# Design review: a minibinder for a bacterial PIN domain protein

The target was a bacterial PIN domain-containing protein, possibly one domain of a longer chain. Its site was mostly helical, with small and hydrophobic side chains set among arginines and glutamates.

Target sequence: MSTVYDAAALIAAESNNRRIWAEHRARLELGIEPITTAPVVAQVSRSPREVQLRRFLRGCRLVALTPDDAHRIGILLAATGTSDVIDAHVALVASDERADIWTSDPEDLRSLARHTDHPAGIQQV

Starting binder, 64 residues: SVEKGIKALEKLVKEIESPRLKKALENKLKALKGMSEEEKAEELARFISIMSLFNEEFYDFFSQ

Predicted structure:
Amino acid sequence: MSTVYDAAALIAAESNNRRIWAEHRARLELGIEPITTAPVVAQVSRSPREVQLRRFLRGCRLVALTPDDAHRIGILLAATGTSDVIDAHVALVASDERADIWTSDPEDLRSLARHTDHPAGIQQV
Amino acid sequence: SVEKGIKALEKLVKEIESPRLKKALENKLKALKGMSEEEKAEELARFISIMSLFNEEFYDFFSQ
């Protein structure tokens, strides 16, 4: 079962967080391809000099936000009474992939996940 | 070498906090230790191949 990484995991990877890197490597050794999303990368990426972030992302599958995703996101935000487009996209990607979510903000993502077809489990960063 | 590869994996297991990942990696390590020396070498070559995907020149975690 794979995991969708949110911004907190990517930020920690650029800062050389030892646990974050160890768990990332463990997934790869086990043949588990982690997932992140293009909008999450946009939240975090600020410089081509962020060598650790770029190395970390080489092990991930990056999922785009598509036009179909945009409509699905709007419906999810309406159903939950929330407004965070990027979190809603993460929840939908995790639902589609049958993955859990690695985040520092479990309350918001749990609410979104409950309104998806395949609610993701939440792992705290 | 096989011995060095096994020690590197043992170090990795110690860094894992997620119980599910830790147990999965421990089970893989146990299975590896029960293999023939040829099978161990093949399996560790796959791990090294995964490591090379990340351009290990900046991150030499297992050669210390």

All structures and outcomes described here were computed predictions, unverified by experiment.

The binder initially lay against the target helix spanning Arg18 to Leu30, contributing Leu12 from helix 1, Ile16 from the following loop, Leu21 and Leu25 from helix 2, and Phe47, Ile50, Met51 and Phe54 from helix 3. Each variant was made from, and compared with, the best binder so far, called the working design. All mutations were in the binder.

## Helix 3 and the end of helix 1

In the p.Phe54Val/p.Glu56Leu variant, the predicted interaction with the target was preserved. Phe54 had rested on target Leu28 and made a backbone hydrogen bond to target Arg55, whereas the smaller valine met target Arg58 and Gly59, perhaps an even trade. Loop position 56 lost only a glancing contact. Like every variant that merely tied, it was set aside.

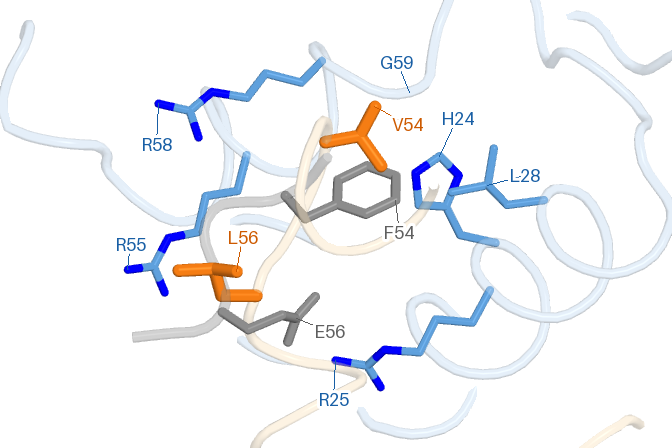
The p.Phe54Val/p.Glu56Leu mutations with target Leu28, Arg55, Arg58 and Gly59, showing old side chains in gray, new ones in orange and target residues in blue. Here and below, any dashes link polar atoms that lie close in one sampled model; the description keeps to bonds found in a majority of the models.

What p.Glu15Asn/p.Arg20Met did to modelled binding was essentially nothing. Asn15 still lay against target Arg18 but could not keep the salt bridge, and Met20 in helix 2 gave up the bridge to target Asp100. Both charge pairs appeared dispensable.

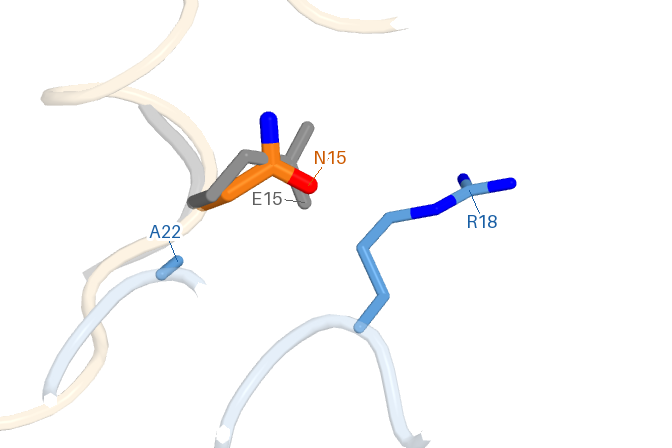
Mutation p.Glu15Asn with target Arg18 and Ala22.

The p.Ile16Trp/p.Leu53Gln variant was classed as strongly affinity-reducing in the prediction, and no reliable bound arrangement emerged. Ile16 had fitted against target Ala22, Glu23 and Ala26, while Leu53 only grazed target Arg58. Tryptophan may have been too bulky for that close approach, although neither mutation was tested alone.

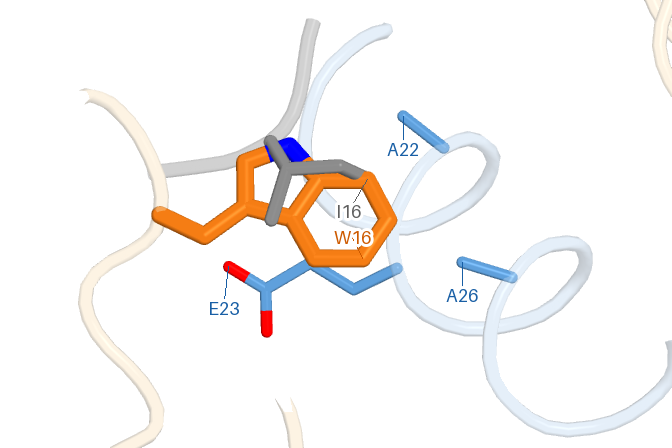
Mutation p.Ile16Trp with target Ala22, Glu23 and Ala26.

With p.Leu53Lys/p.Phe54Gln, affinity was expected to stay put. Lys53 remained at the fringe of target Arg58, and Gln54 kept the contact with target Leu28 while losing the backbone hydrogen bond. This end of helix 3 apparently did not require an aromatic ring.

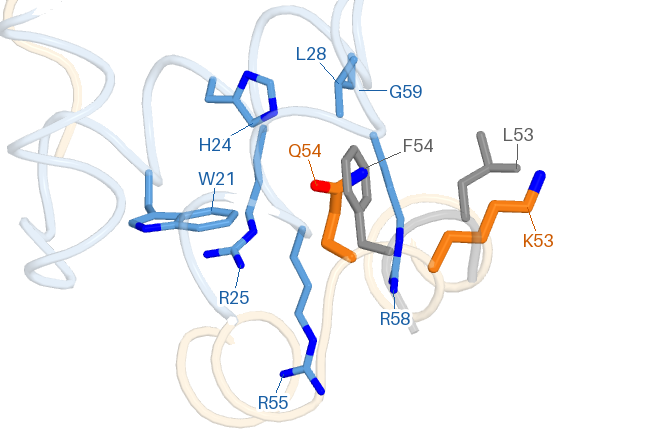
Mutations p.Leu53Lys/p.Phe54Gln with target Leu28, Arg55 and Arg58.

The predicted effect of p.Ile16Thr/p.Ile50Ser was that binding became neither stronger nor weaker. Threonine only brushed the patch Ile16 had covered, Ser50 left target Leu28, and binder Leu21 left target Glu23. New contacts, from binder Leu25 to target Ala26 and binder Phe58 to target Trp21, may have compensated.

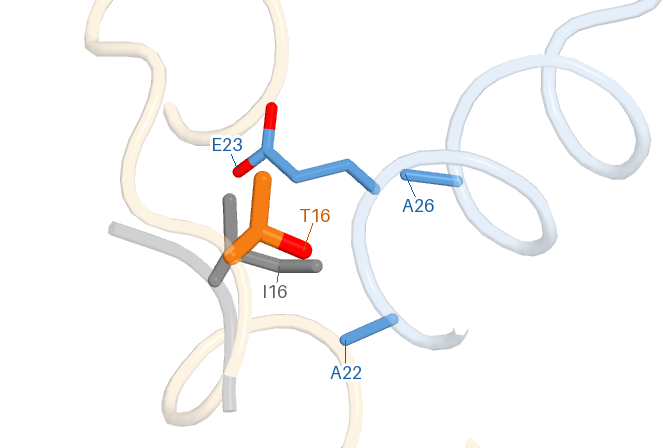
Mutation p.Ile16Thr with target Ala22, Glu23 and Ala26.

## The face over the central target helix

The effect of p.Ile16Lys/p.Leu21Tyr/p.Leu53Gln/p.Phe54Glu on computed target engagement was a large reduction. Three hydrophobic contacts were altered together, including that of Leu21 with target Glu23 and Arg27. Added charge or bulk could have been responsible, but the binder's placement was too uncertain to tell.

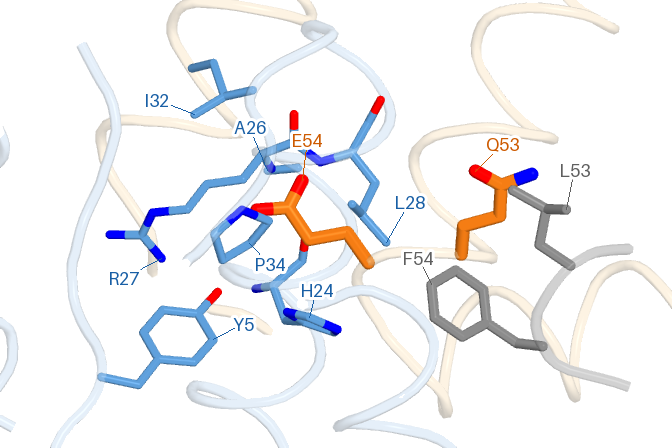
Mutations p.Leu53Gln/p.Phe54Glu, overlaid on the working design's pose, with target His24, Arg27 and Leu28.

In the p.Leu12Glu/p.Leu21Tyr variant, the predicted interaction was greatly weakened, leaving no dependable model of the complex. Leu12 had lain against target Ala22 and Arg25. A carboxylate there would plausibly be costly to bury, and tyrosine may have fitted poorly in Leu21's place.

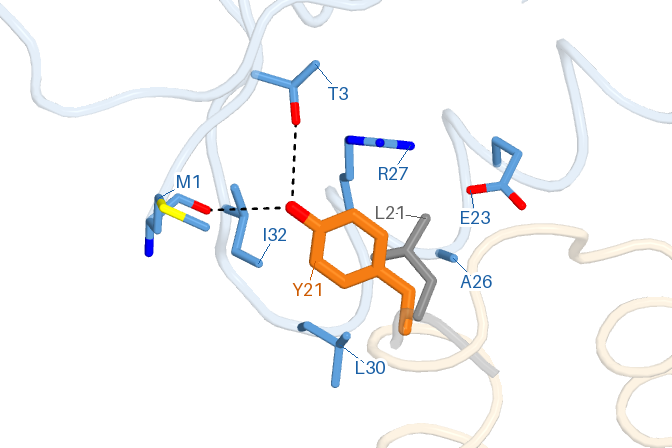
Mutation p.Leu21Tyr with target Glu23, Ala26, Arg27 and Leu30.

What p.Ser18Thr/p.Tyr59Glu did to predicted binding was improve it, and it became the working design. In the first loop, Thr18 retained serine's backbone hydrogen bond to target Glu23 and added hydrogen bonds to target Glu23 and Gln123, perhaps because branching oriented its hydroxyl. Binder Leu12 and Leu21 also reached target Ala26. Position 59 in helix 4 made no lasting contact either way, though an indirect contribution remained possible.

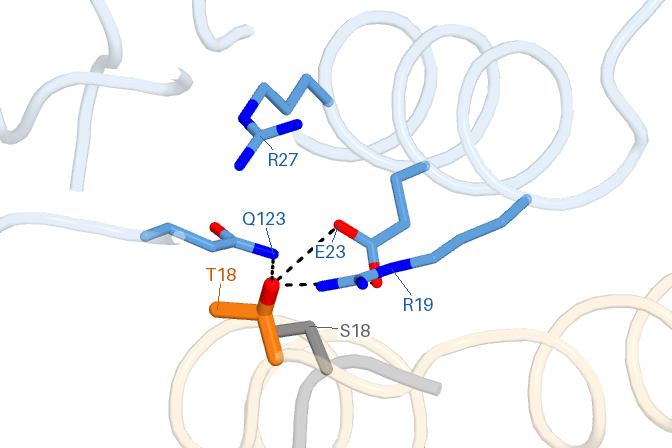
Mutation p.Ser18Thr with target Glu23 and Gln123.

The p.Leu9Tyr/p.Asn55Gly variant was predicted to be strongly affinity-enhancing, and both mutations were carried forward. Leu9 in helix 1 had scarcely reached target Glu29, whereas the longer tyrosine lay against it and formed a hydrogen bond. Loop position 55 stayed marginal to target Arg55. Binder Leu12 lost its contact with target Arg25, and binder Leu53 a backbone hydrogen bond to target Arg58. Tyrosine offered the clearer explanation, but glycine might also have eased the turn.

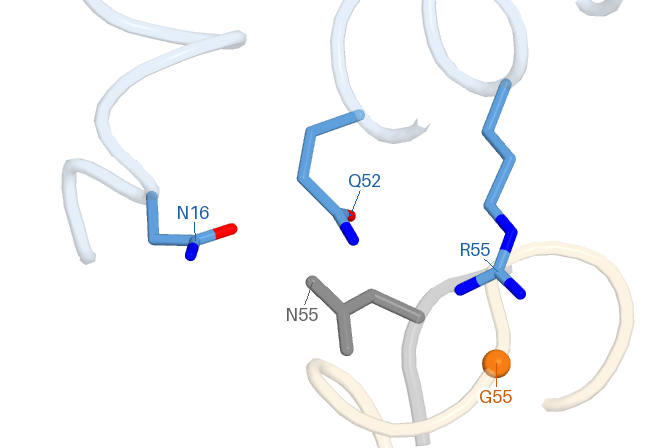
Mutation p.Asn55Gly with target Asn16, Gln52 and Arg55.

## Helix 2, the first loop and neighbouring helix 3

With p.Leu21Gln/p.Ala24Leu, affinity was expected to decrease. Gln21 hydrogen-bonded to target Glu23 and Arg27, where leucine had simply packed, and Leu24 kept alanine's contact with target Leu30. Binder Arg20 lost its salt bridge. The new hydrogen bonds may not have repaid the cost of taking an amide out of water.

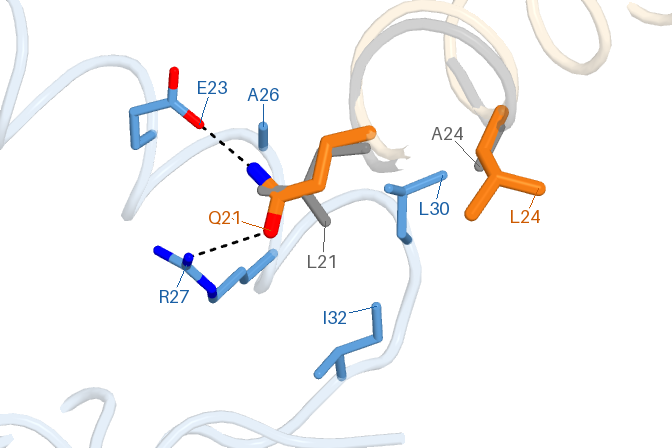
Mutations p.Leu21Gln/p.Ala24Leu with target Glu23, Arg27 and Leu30.

The effect of p.Thr18His/p.Phe47Asp/p.Met51Lys/p.Phe54Met was that predicted binding became much weaker. Asp47 put a negative charge beside target Glu29, where the phenyl ring had rested, and Lys51 largely withdrew from target Arg25. Repulsion at both places seemed a reasonable explanation, since His18 still hydrogen-bonded to target Glu23 and Gln123, and Met54 still covered target Trp21 and Leu28.

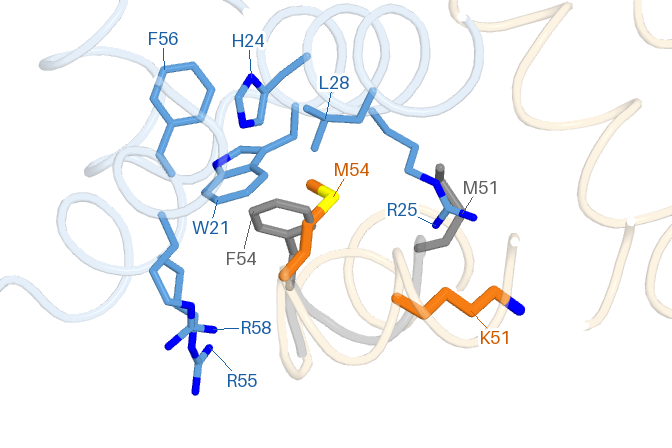
Mutations p.Met51Lys/p.Phe54Met with target Trp21, Arg25 and Leu28.

For p.Leu21Lys/p.Ala24Tyr, modelled target engagement was sharply reduced, and the binder could not be placed with confidence. Lysine would have brought positive charge toward target Arg27, while tyrosine may have crowded target Leu30, which alanine had touched.

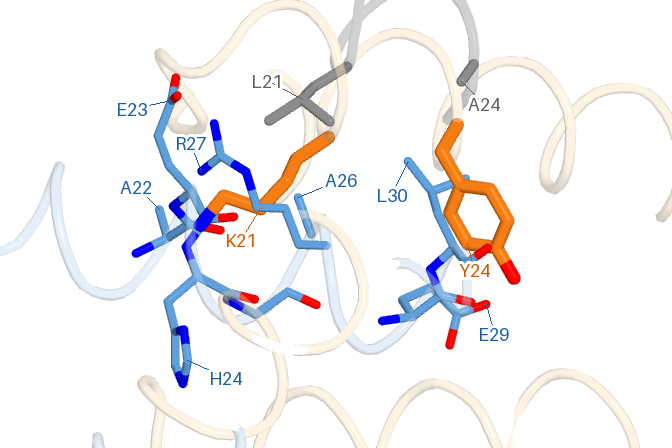
Mutations p.Leu21Lys/p.Ala24Tyr, overlaid on the working design's pose, with target Glu23, Arg27 and Leu30.

In the p.Ile16Thr/p.Thr18Ser/p.Lys23Arg/p.Gly55Thr variant, the computed interaction was preserved. Packing loosened at position 16, Ser18 kept only the backbone hydrogen bond to target Glu23, and binder Arg20 lost its bridge. Position 23 stayed off the interface and position 55 at its edge. The tie suggested that neither Thr18 nor Gly55 was essential in this setting.

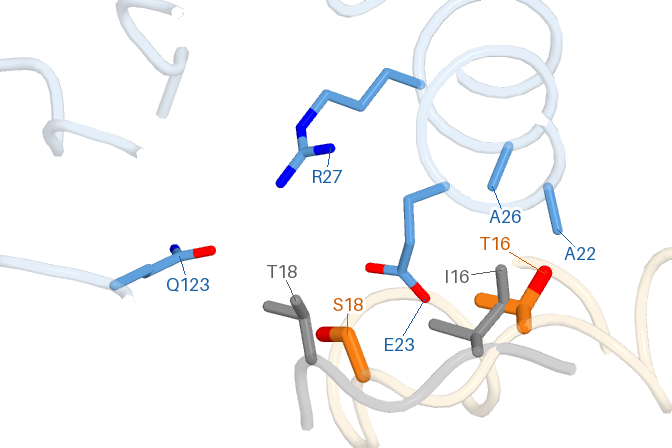
Mutations p.Ile16Thr/p.Thr18Ser with target Ala22, Glu23, Ala26 and Gln123.

## Around target Arg25 and Arg27

What p.Lys14Glu/p.Ile16Thr/p.Met51Gln/p.Phe54Leu did to modelled binding was improve it, and all four mutations entered the working design. Leu54 kept phenylalanine's contacts with target Trp21, His24 and Leu28 and exchanged target Arg55 for Arg25. Gln51 lay against that same Arg25, as methionine had, and binder Leu12 returned to it. Thr16 retained only target Ala26. Glu14 had no stable contact, though its charge may have suited this arginine-rich site. No single mutation could be credited.

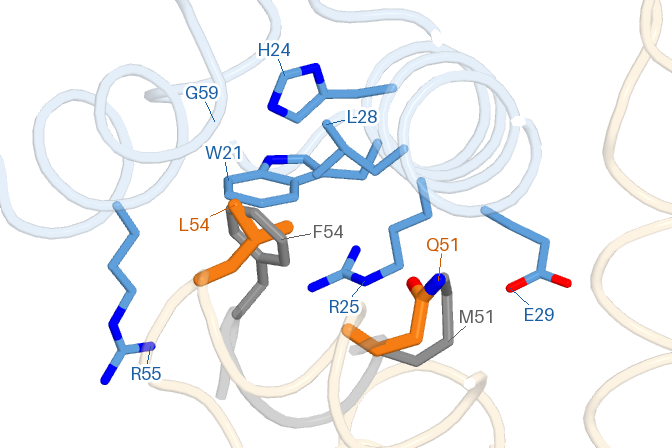
Mutations p.Met51Gln/p.Phe54Leu with target Trp21, His24, Arg25 and Leu28.

The p.Leu12Glu/p.Leu21Lys variant was computed to be strongly affinity-reducing, with no trustworthy binding geometry. Leu12 had covered target Ala22 and Arg25, and Leu21 target Arg27 and Leu30. Charging both positions probably disrupted the central nonpolar packing.

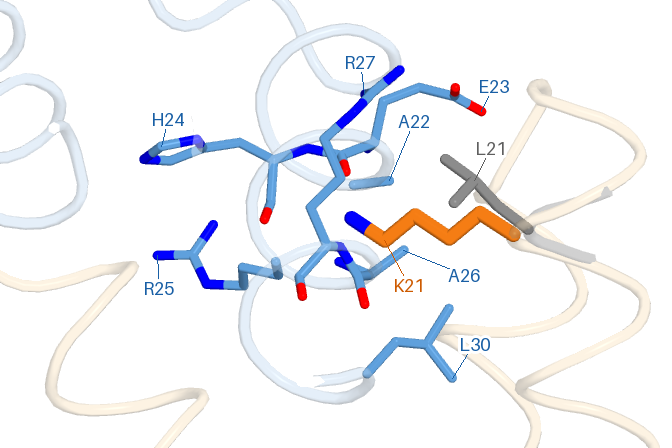
Mutation p.Leu21Lys, overlaid on the working design's pose, with target Arg27 and Leu30.

With p.Tyr9Lys/p.Leu21Arg/p.Gln51Trp/p.Glu56Gln, affinity was expected to fall steeply. The variant removed the tyrosine bonded to target Glu29, introduced a like charge near target Arg27 and added bulk near target Arg25. Without a credible modelled complex, these possible causes could not be separated.

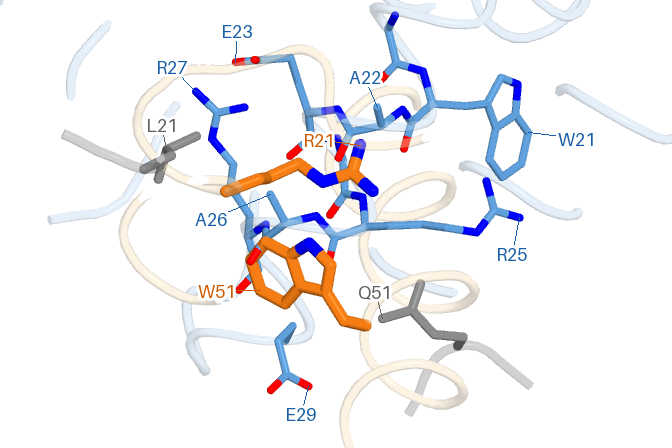
Mutations p.Leu21Arg/p.Gln51Trp, overlaid on the working design's pose, with target Trp21, Arg25 and Arg27.

The expected effect of p.Arg20Glu/p.Glu56Gly was little change in binding. Arg20 had paired with target Asp100 but also sat near target Arg27, so Glu20, which contacted neither, may have shed an attraction and a repulsion together. Position 56 continued to skim target Arg55.

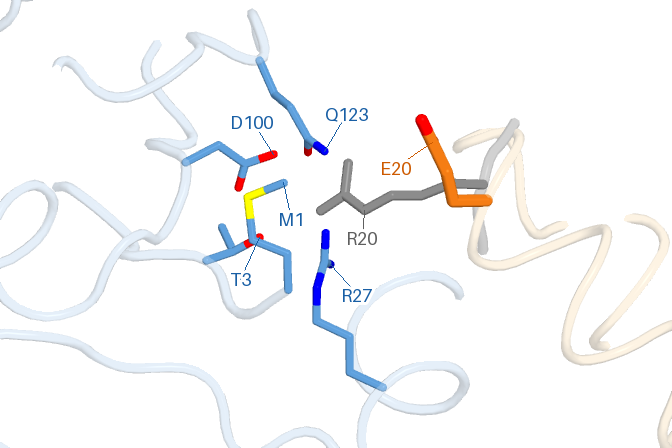
Mutation p.Arg20Glu with target Arg27 and Asp100.

The effect of p.Leu12Phe/p.Gln51Ser on predicted target engagement was a large reduction. Phe12 kept target Arg25 but left target Ala22 for Ala26 and Glu29, while binder Thr16 lost target Ala26. Ser51 replaced packing against target Arg25 with a hydrogen bond, and binder Thr18 gained one to target Gln123. Disturbed packing seemingly outweighed those bonds.

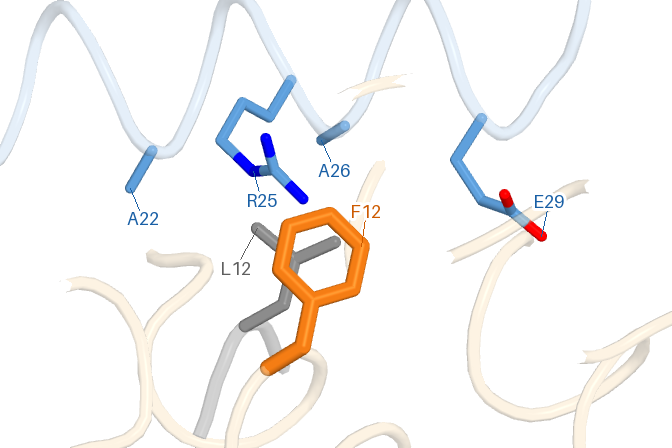
Mutation p.Leu12Phe with target Ala22, Arg25, Ala26 and Glu29.

## The whole interface

The best design overall was p.Leu9Tyr/p.Lys14Glu/p.Ile16Thr/p.Ser18Thr/p.Met51Gln/p.Phe54Leu/p.Asn55Gly/p.Tyr59Glu. It had a confidently modelled interface and was predicted to bind far better than the starting binder.

Final sequence: SVEKGIKAYEKLVEETETPRLKKALENKLKALKGMSEEEKAEELARFISIQSLLGEEFEDFFSQ

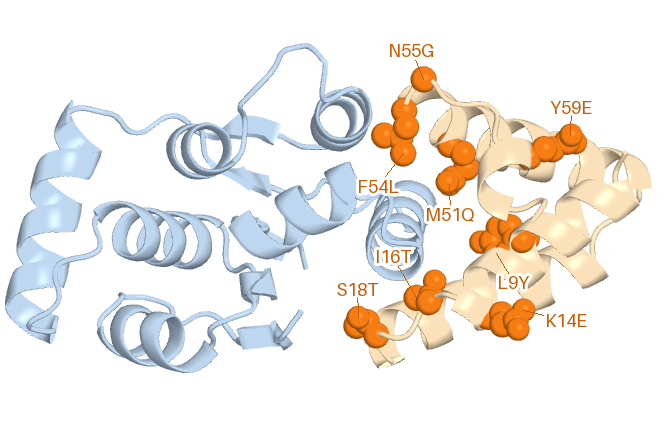
The final complex, with the target in pale blue, the binder in pale orange and side chains that differ from the start as orange spheres.

The predictions favored leucines at binder positions 12 and 21, against target Ala22 and Arg25 and target Arg27 and Leu30 respectively. Every variant replacing either fared worse, though always with other mutations present. Around them, the preferred arrangement had Tyr9 and Phe47 on target Glu29, Thr18 hydrogen-bonded to target Glu23, uncharged methionine or glutamine at 51 along target Arg25, and leucine at the more tolerant position 54 over target Trp21 and Leu28. Position 16 accepted isoleucine or threonine, and the salt bridges from positions 15 and 20 appeared optional.

On the evidence of combined mutations, the predictions argued against charged or aromatic residues at binder positions 12, 16 and 21, an acid at 47, and trading central packing for extra hydrogen bonds.